The binder covered a mostly helical surface of a 3'-to-5' exoribonuclease from Lactobacillales, where a stretch of nonpolar side chains was bordered by acidic residues and a loop. All structures and binding effects described here were computed, not measured.

Target sequence, possibly one domain of the enzyme: MVKEYPQLNASLLYAGIILHDLGKVIELSGALTTEYTTVGNLVGHLVLVDEEITQACLALNIEQNSEDIIVLRHMVLAHHGQLDYGSPVRPRIREAEVLHQIDNIDASMQMLTNAISKTEAGEYTERIFGLENRSFYVPRNVE

Starting binder sequence: GRRSREERRFERALLYFRVVLAILVRIYSALSPRGSRRSRRIREFAEDAIEELARSQNGDPESLFEMMRRIAIRIREILQ

Here is the predicted structure of the unmutated complex.
């Protein structure tokens, strides 16, 4: 993706992707301490990752209000793309929109994989609520 | 004179690298640091990734981008 779109800020995008995936690690809780999981459940993983950014800035003596840090926090806070999905802001920079689309692809693939696993080859899946209630055909000859 | 575009790209990449590394250390330290065999494997991966990131901070923004890309891929592998 970065090689195909050289106008993108590669370091910002990779940092956003890594922090997005670390937020999923927090959310999947089975690998984390009980204390960390409780905070994630009550505060939310987007907020927790954003707090980790500010704590890192303090530890590294980096100015928290610099533009570079503000846009990194935006990457984390906006990646769900809509307020109804739990993001406190919508994407307002190009890299945040790209990350949002990556997150959409990940979420869609998870829903499709789950539905396809319950579906015989040659049949359609159940309607998938998160994909506009569409059903998907499962081909018989997948290589 | 003025700093080159490449120097500014490297400095920004290094800024994000340092922030991500610090966060990675903290979060992977919380991945059951006193726990099971699975938790130790996840922690060992995190420590290897952090060491790999630290070795790559010499010189050139493209090697730093590639290192960050590899870390992103390995984290996604853990999530699956």
């Amino acid at each position: 993706m970065v090689k195909e779109y050289p106008q993108l800020n590669a370091s910002l995008l990779y940092a956003g992707i890594i922090l997005h995936d670390l937020g999923k690690v927090i959310e999947l809780s089975g690998a984390l301490t009980t204390e960390y999981t409780t905070v994630g459940n009550l505060v939310g993983h987007l907020v927790l990752v954003d707090e980790e950014i500010t704590q890192a800035c303090l530890a590294l003596n980096i100015e928290q209000n610099s533009e570079d840090i503000i846009v990194l926090r935006h990457m984390v806070l906006a990646h769900h793309g809509q307020l109804d999905y739990g993001s406190p802001v919508r994407p307002r920079i190009r890299e945040a929109e790209v990350l949002h689309q990556i997150d959409n692809i990940d979420a869609s693939m998870q829903m499709l994989t789950n539905a396809i696993s319950k579906t015989e080859a040659g049949e359609y899946t159940e309607r998938i609520f998160g994909l506009e209630n569409r059903s998907f055909y499962v081909p018989r000859n997948v290589e | 004179g003025r700093r080159s575009r490449e120097e500014r790209r490297f400095e920004r990449a290094l800024l994000y690298f340092r922030v991500v590394l610090a966060i990675l250390v903290r979060i992977y330290s919380a991945l059951s640091p006193r726990g099971s065999r699975r938790s130790r494997r996840i922690r060992e991966f995190a420590e290897d990734a952090i060491e790999e990131l630290a070795r790559s901070q010499n010189g050139d923004p493209e090697s730093l981008f590639e290192m960050m890309r590899r870390i992103a891929i390995r984290i996604r592998e853990i999530l699956q």

The 80-residue minibinder initially met the target through its first and third helices and the loop after the first. Its Val20, Ile23, Met68 and Ile71 covered a nonpolar patch that included the target's Ala15, Ile18, Leu19 and Ile53, while its Arg12, Arg26 and Arg76 formed salt bridges around the edges. Each variant was made from the working design, the best up to that point, and compared with it.

The first variant was L15M/S32A. Binder Leu15 had rested on the target's Ile62 and Asp68, and binder Ser32 had shared a backbone hydrogen bond with the target's Ala31. Predicted binding was essentially unchanged, and neither edit was kept. Met15 additionally reached the target's Ile69, whereas Ala32 had no lasting contact. A small gain may have offset a small loss, or neither may have mattered.

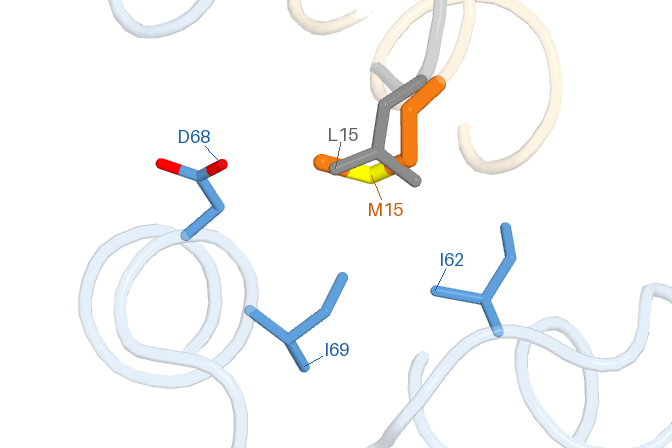
L15M beside the target's Ile62, Asp68 and Ile69, with the old side chain in gray, the new one in orange and target residues in blue. Throughout, dashed lines are the polar contacts of just the one model drawn; the text counts only contacts that most of the models share.

V19W enlarged a first-helix valine that had only grazed a nonpolar cluster on the target, including Ile53, Leu60, Ile62, Ile69 and Leu72. The variant was predicted to bind more weakly and was set aside. Trp19 engaged all those side chains, but binder Arg26 lost its hydrogen bond to the target's Gln55 and binder Arg12 fitted less closely against the target's Asp68. The rigid indole may have been too large to fit without disturbing its neighbors.

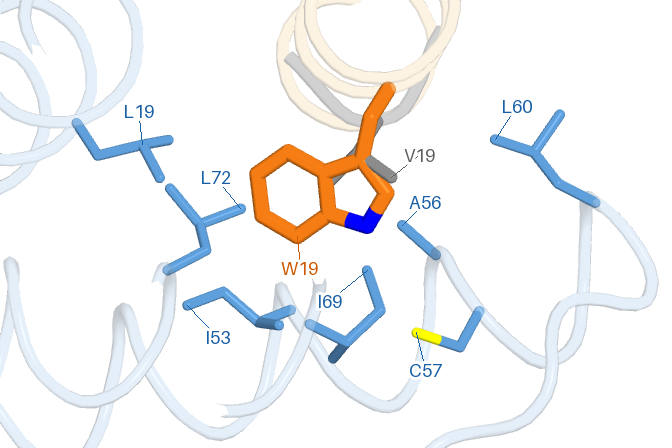
V19W among target residues including Ile53, Leu60, Ile69 and Leu72.

S32F placed an aromatic ring at the loop position whose backbone had bonded to the target's Ala31. It was neither a better nor a poorer predicted binder, so the serine stayed. Phe32 lay against the target's Val25, Ser29 and Leu32 but lacked the backbone bond, suggesting an even trade of polar for nonpolar contact.

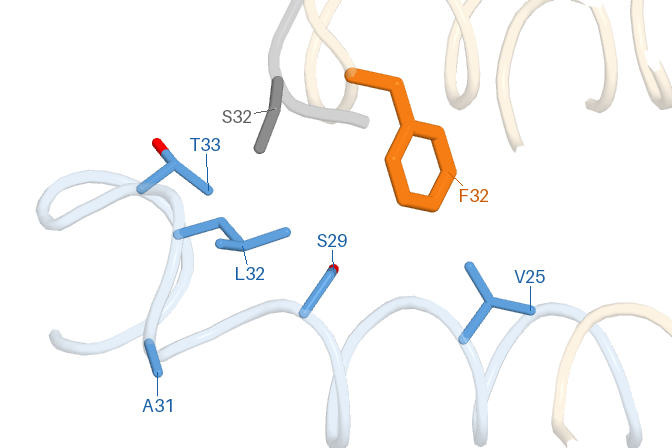
S32F with the target's Val25, Ser29, Ala31, Leu32 and Thr33.

V19T/A22G altered two first-helix residues at the fringe of contact, Val19 by the target's nonpolar cluster and Ala22 by its Ala56 and Leu60. The pair was predicted to diminish binding and was dropped. Both new residues remained marginal, and binder Arg18 no longer touched the target's Leu60. Threonine brings a hydroxyl into nonpolar surroundings and glycine tends to destabilize helices, so either could have been responsible.

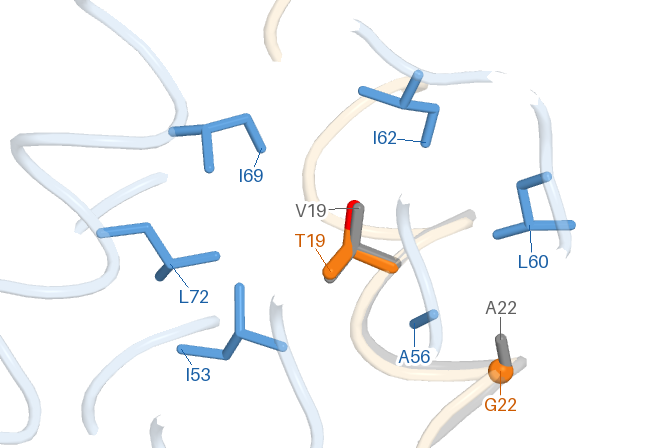
V19T/A22G facing target residues including Ile53, Ala56, Leu60 and Ile62.

L15M was then made alone, replacing the leucine that sat on the target's Ile62 and Asp68. Predicted binding stayed about level, and Leu15 was retained. Methionine again extended to the target's Ile69, but the two similarly sized nonpolar side chains appeared interchangeable here.

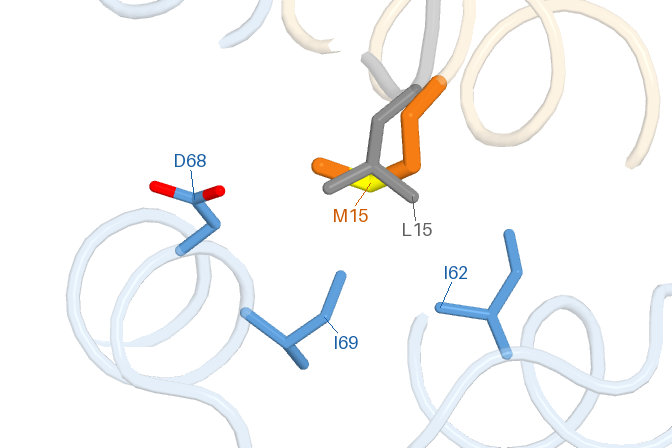
L15M next to the target's Ile62, Asp68 and Ile69.

In the third helix, R69K shortened an arginine that had leaned on the target's Tyr14. The edit had no appreciable effect on predicted binding and was not adopted. Lys69 touched the same tyrosine, probably because either side chain can lay its aliphatic stem against a ring.

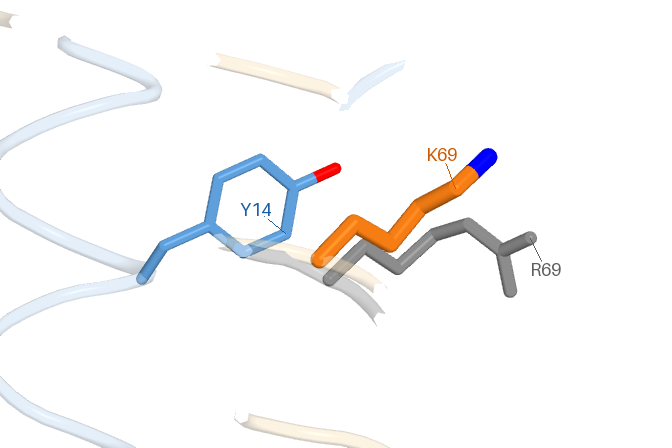
R69K alongside the target's Tyr14.

A30M/S32A changed the end of the first helix and the following loop. Binder Ala30 had touched the target's Tyr36 and made a backbone hydrogen bond with its Thr33, while binder Ser32 had made one with its Ala31. The variant was predicted to bind about as tightly as the working design, which remained in place. Met30 still met the target's Tyr36, but both backbone bonds were absent. Any benefit from the longer side chain may have been canceled by a looser loop.

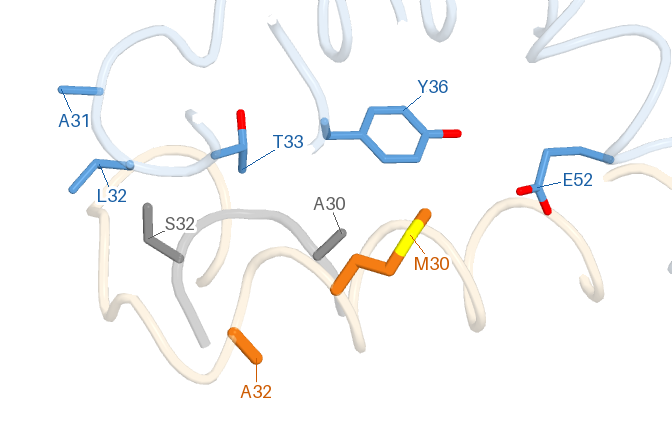
A30M/S32A near the target's Ala31, Leu32, Thr33, Tyr36 and Glu52.

F65I exchanged a third-helix ring, which had lain on the target's Ala10 and Ser11, for a branched aliphatic side chain. This edit was predicted to boost binding, and the variant became the working design. Ile65 kept both contacts and added the target's Tyr14, while binder Leu15 gained the target's Ile69. The more compact residue may have seated better against this target helix.

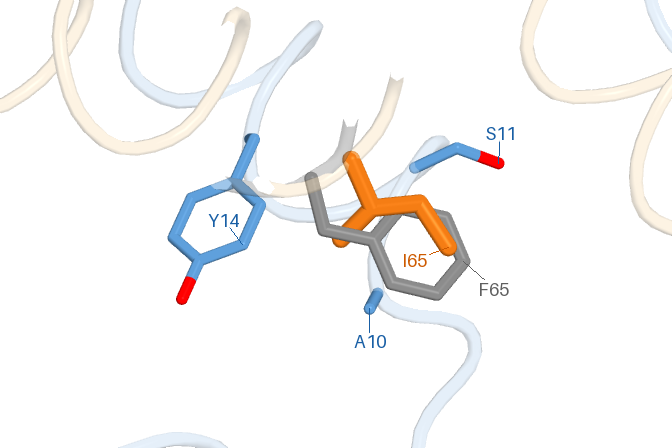
F65I with the target's Ala10, Ser11 and Tyr14.

A30M/R34H came next. In the new working design, binder Ala30 only brushed the target's Ala31 and Leu32, and binder Arg34, in the loop, had no persistent partner. Predicted binding was improved, and both edits were carried forward with F65I. Met30 lay against the target's Tyr36 and Glu52 and formed the backbone bond to its Thr33, while His34 stayed clear of the target. Methionine may have anchored the helix end, or histidine may have influenced the loop's shape. Neither edit was tested alone, and A30M had brought no gain when paired with S32A in the starting design.

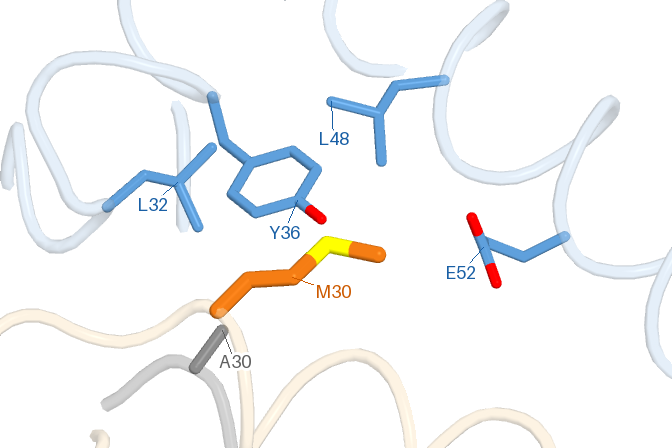
A30M near the target's Leu32, Tyr36, Leu48 and Glu52.

A72F enlarged a third-helix alanine that had nestled against the target's Ile17 and Ile18. The result was a poorer predicted binder, and Ala72 was kept. Phe72 touched the target's Tyr14 and Ile18 but not its Ile17, and the backbone bonds from binder Met30 and Ser32 disappeared. The way this ring settled may have shifted the binder enough to loosen those distant contacts.

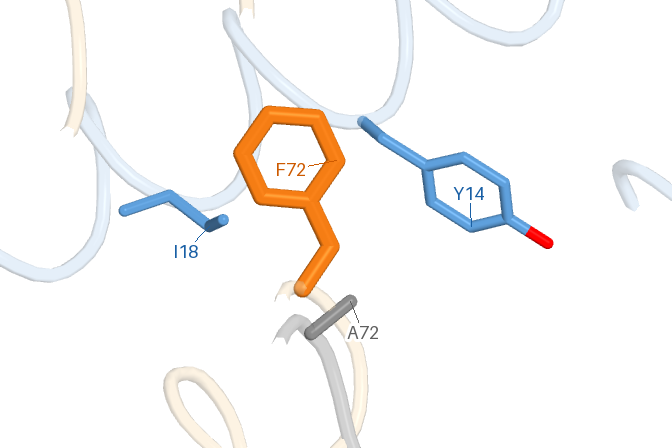
A72F by the target's Tyr14 and Ile18, with the old binder laid onto the new pose.

M30Q/R76L changed two separate parts of the interface. Binder Met30 had contacted the target's Thr33, Tyr36 and Glu52, while binder Arg76 had touched the target's Ile17 and Ile102 and formed salt bridges with its Asp21, Asp103 and Asp106. Predicted binding was sharply reduced, and the variant was discarded. Gln30 lost the target's Glu52 but kept the backbone bond and added a hydrogen bond to its Thr33. Leu76 merely touched the target's Asp21. Leaving the aspartates without a positive partner was the likelier cause, although the edits were not separated.

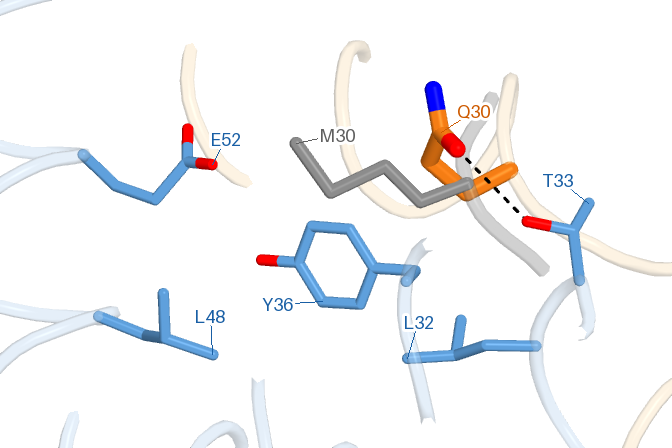
M30Q with the target's Leu32, Thr33, Tyr36, Leu48 and Glu52.

R76K replaced the same aspartate-bridging arginine with lysine. Predicted binding was comparable, and the working design kept Arg76. Lys76 preserved the salt bridges to the target's Asp21 and Asp106 while giving up the one to Asp103 and the nonpolar contacts. This suggested that positive charge mattered more than arginine's full reach.

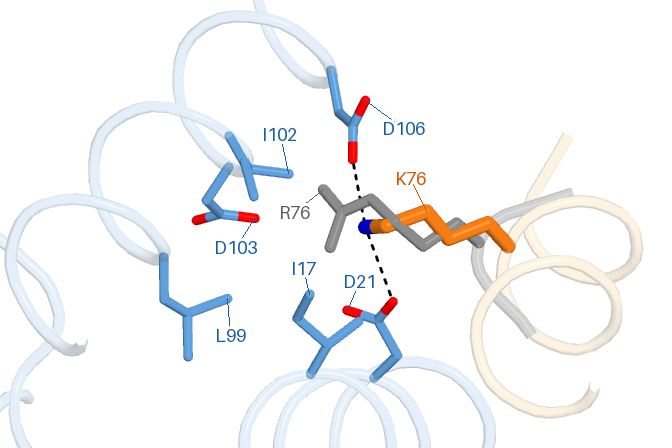
R76K among target residues including Asp21, Asp103 and Asp106.

R69Y substituted an aromatic residue for the binder arginine lying on the target's Tyr14. No clear change in binding was predicted, and the edit was not retained. Tyr69 kept the same partner, as lysine had, so this contact apparently needed no charge.

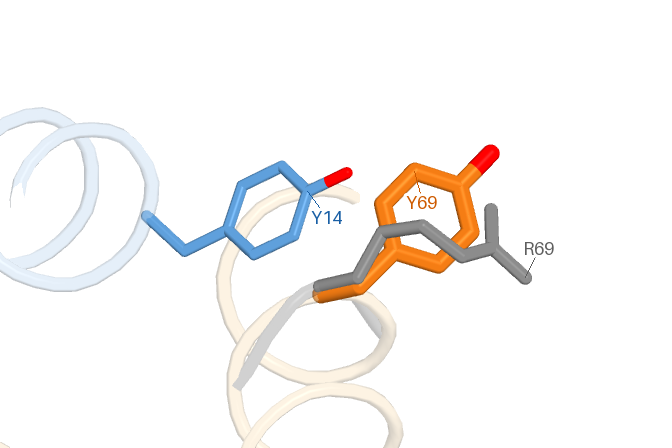
R69Y beside the target's Tyr14.

Y16W enlarged a first-helix tyrosine that had fitted among the target's Ser11, Leu12, Ala15, Asp68 and Leu72 and hydrogen-bonded to the backbone of Asp68. This variant was predicted to bind more weakly, so Tyr16 stayed. Trp16 preserved the hydrogen bond and reached the target's Asn9 but left its Ala15, and binder Met68 parted from the target's Ile18. The wider ring probably sat less well in a pocket that suited tyrosine.

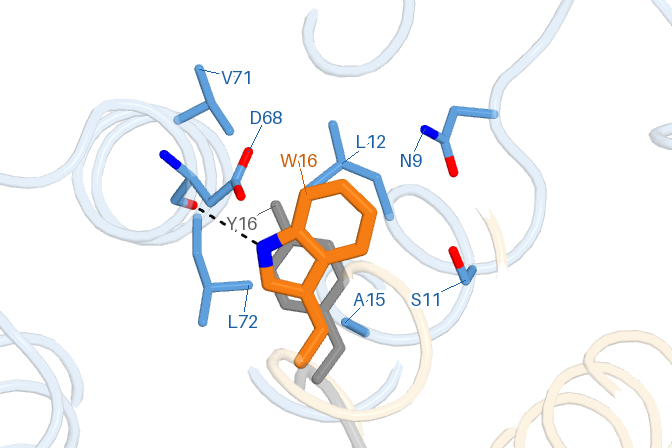
Y16W amid target residues including Asn9, Ser11, Leu12, Ala15, Asp68 and Leu72.

M68N put a shorter, polar residue in place of a third-helix methionine that had touched the target's Ser11 and Ile18. Predicted binding held roughly steady, and the edit was not taken up. Asn68 still met the target's Ile18, and binder Ile65 picked up the contact with its Ser11, which may have compensated.

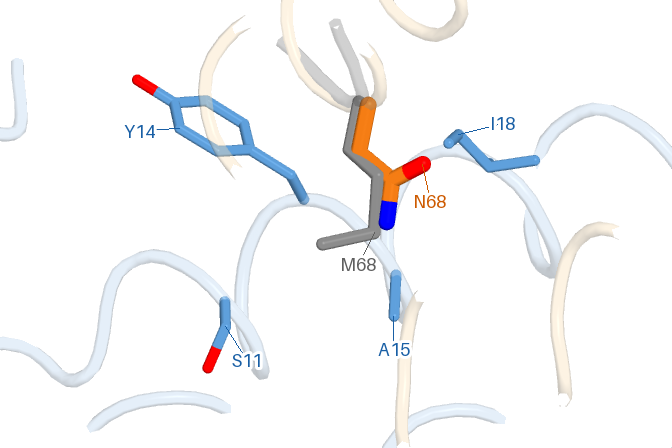
M68N with the target's Ser11, Tyr14, Ala15 and Ile18.

A72Y/Q80S altered the binder alanine on the target's Ile17 and Ile18 together with the terminal glutamine, which had just skimmed the target's Asp106. The pair left predicted binding much as it was and was not carried forward. Ser80 made no stable contact. Tyr72 added the target's Tyr14 and, unlike phenylalanine, held both isoleucines. Bulk alone therefore seemed not to explain the A72F result, although the second edit clouded the comparison.

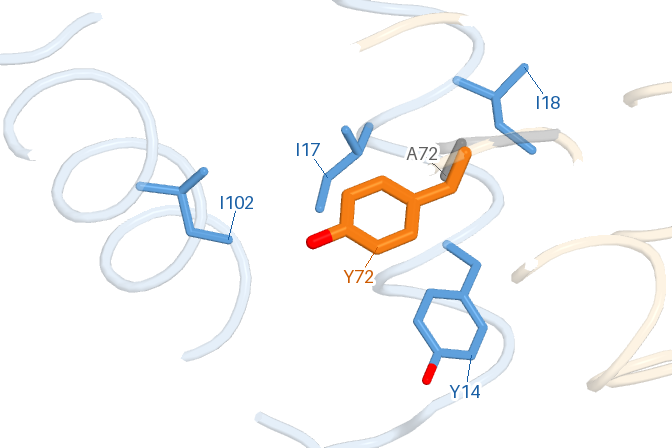
A72Y near the target's Tyr14, Ile17, Ile18 and Ile102.

S4T changed a serine near the binder's N-terminus that had no regular contact with the target. The variant was an equivalent predicted binder, and Ser4 remained. Thr4 also stayed away from the interface, which probably accounted for the indifference.

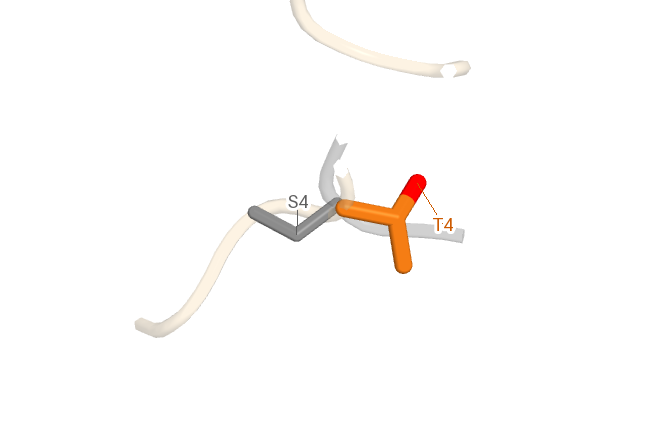
S4T, with no target residue close enough to be drawn.

R26K/L79Y replaced binder Arg26, salt-bridged to the target's Glu52, and binder Leu79, which had lain across the target's Asp21, Lys24 and Val25. These edits were predicted to diminish binding and were rejected. Lys26 kept the salt bridge and hydrogen-bonded to the target's Gln55, whereas Tyr79 retained only its Val25. Binder Met30 also lost its hold on the target's Thr33 and Glu52. A poor fit of the ring was plausible, but the lysine could have disturbed nearby Met30.

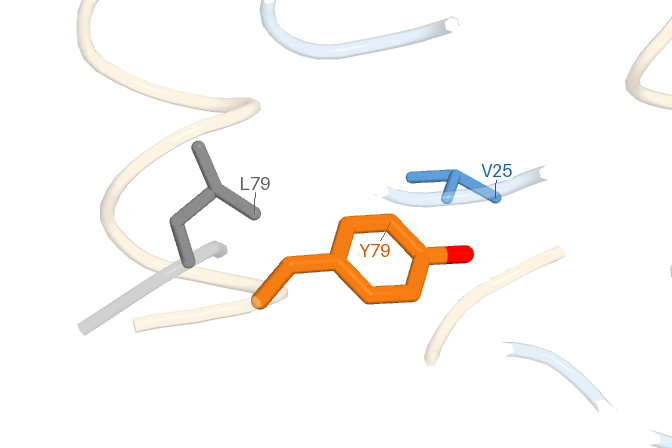
L79Y by the target's Val25, with the old binder laid onto the new pose.

The best design overall carried A30M/R34H/F65I. It was predicted to bind much more tightly than the starting design, and its interface was modelled with confidence.

Final binder sequence: GRRSREERRFERALLYFRVVLAILVRIYSMLSPHGSRRSRRIREFAEDAIEELARSQNGDPESLIEMMRRIAIRIREILQ

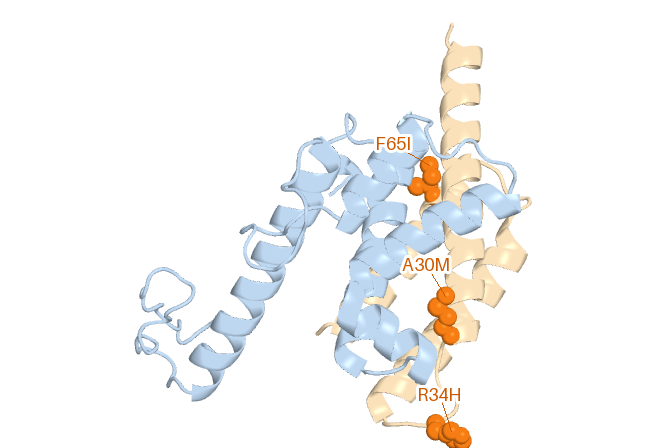
The whole final complex, with the target in pale blue, the binder in pale orange and the side chains that differ from the start as orange spheres.

The predictions favored a nonpolar center with polar anchors at its edges. The binder's Val20, Ile23, Ile27, Ile71 and Ile75, none of them varied, covered the target's Ile18, Leu19, Leu22 and Ile53. Tyrosine was preferred at binder position 16, in the pocket by the target's Leu12 and Leu72, and isoleucine outperformed phenylalanine at 65, by the target's Tyr14. A positive charge at 76, arginine or lysine, suited the target's Asp21 and Asp106, and binder Arg26 complemented its Glu52. Met30 with His34 was the favored pairing beside the target's Thr33 and Tyr36, while binder positions 4, 15, 32, 68 and 69 tolerated the substitutions tried.

The predictions argued against tryptophan at binder positions 16 and 19, phenylalanine at 72, and the pairs V19T/A22G, R26K/L79Y and especially M30Q/R76L. They favored side chains that fitted the space available and maintained the charge pairing over those that simply touched more of the target.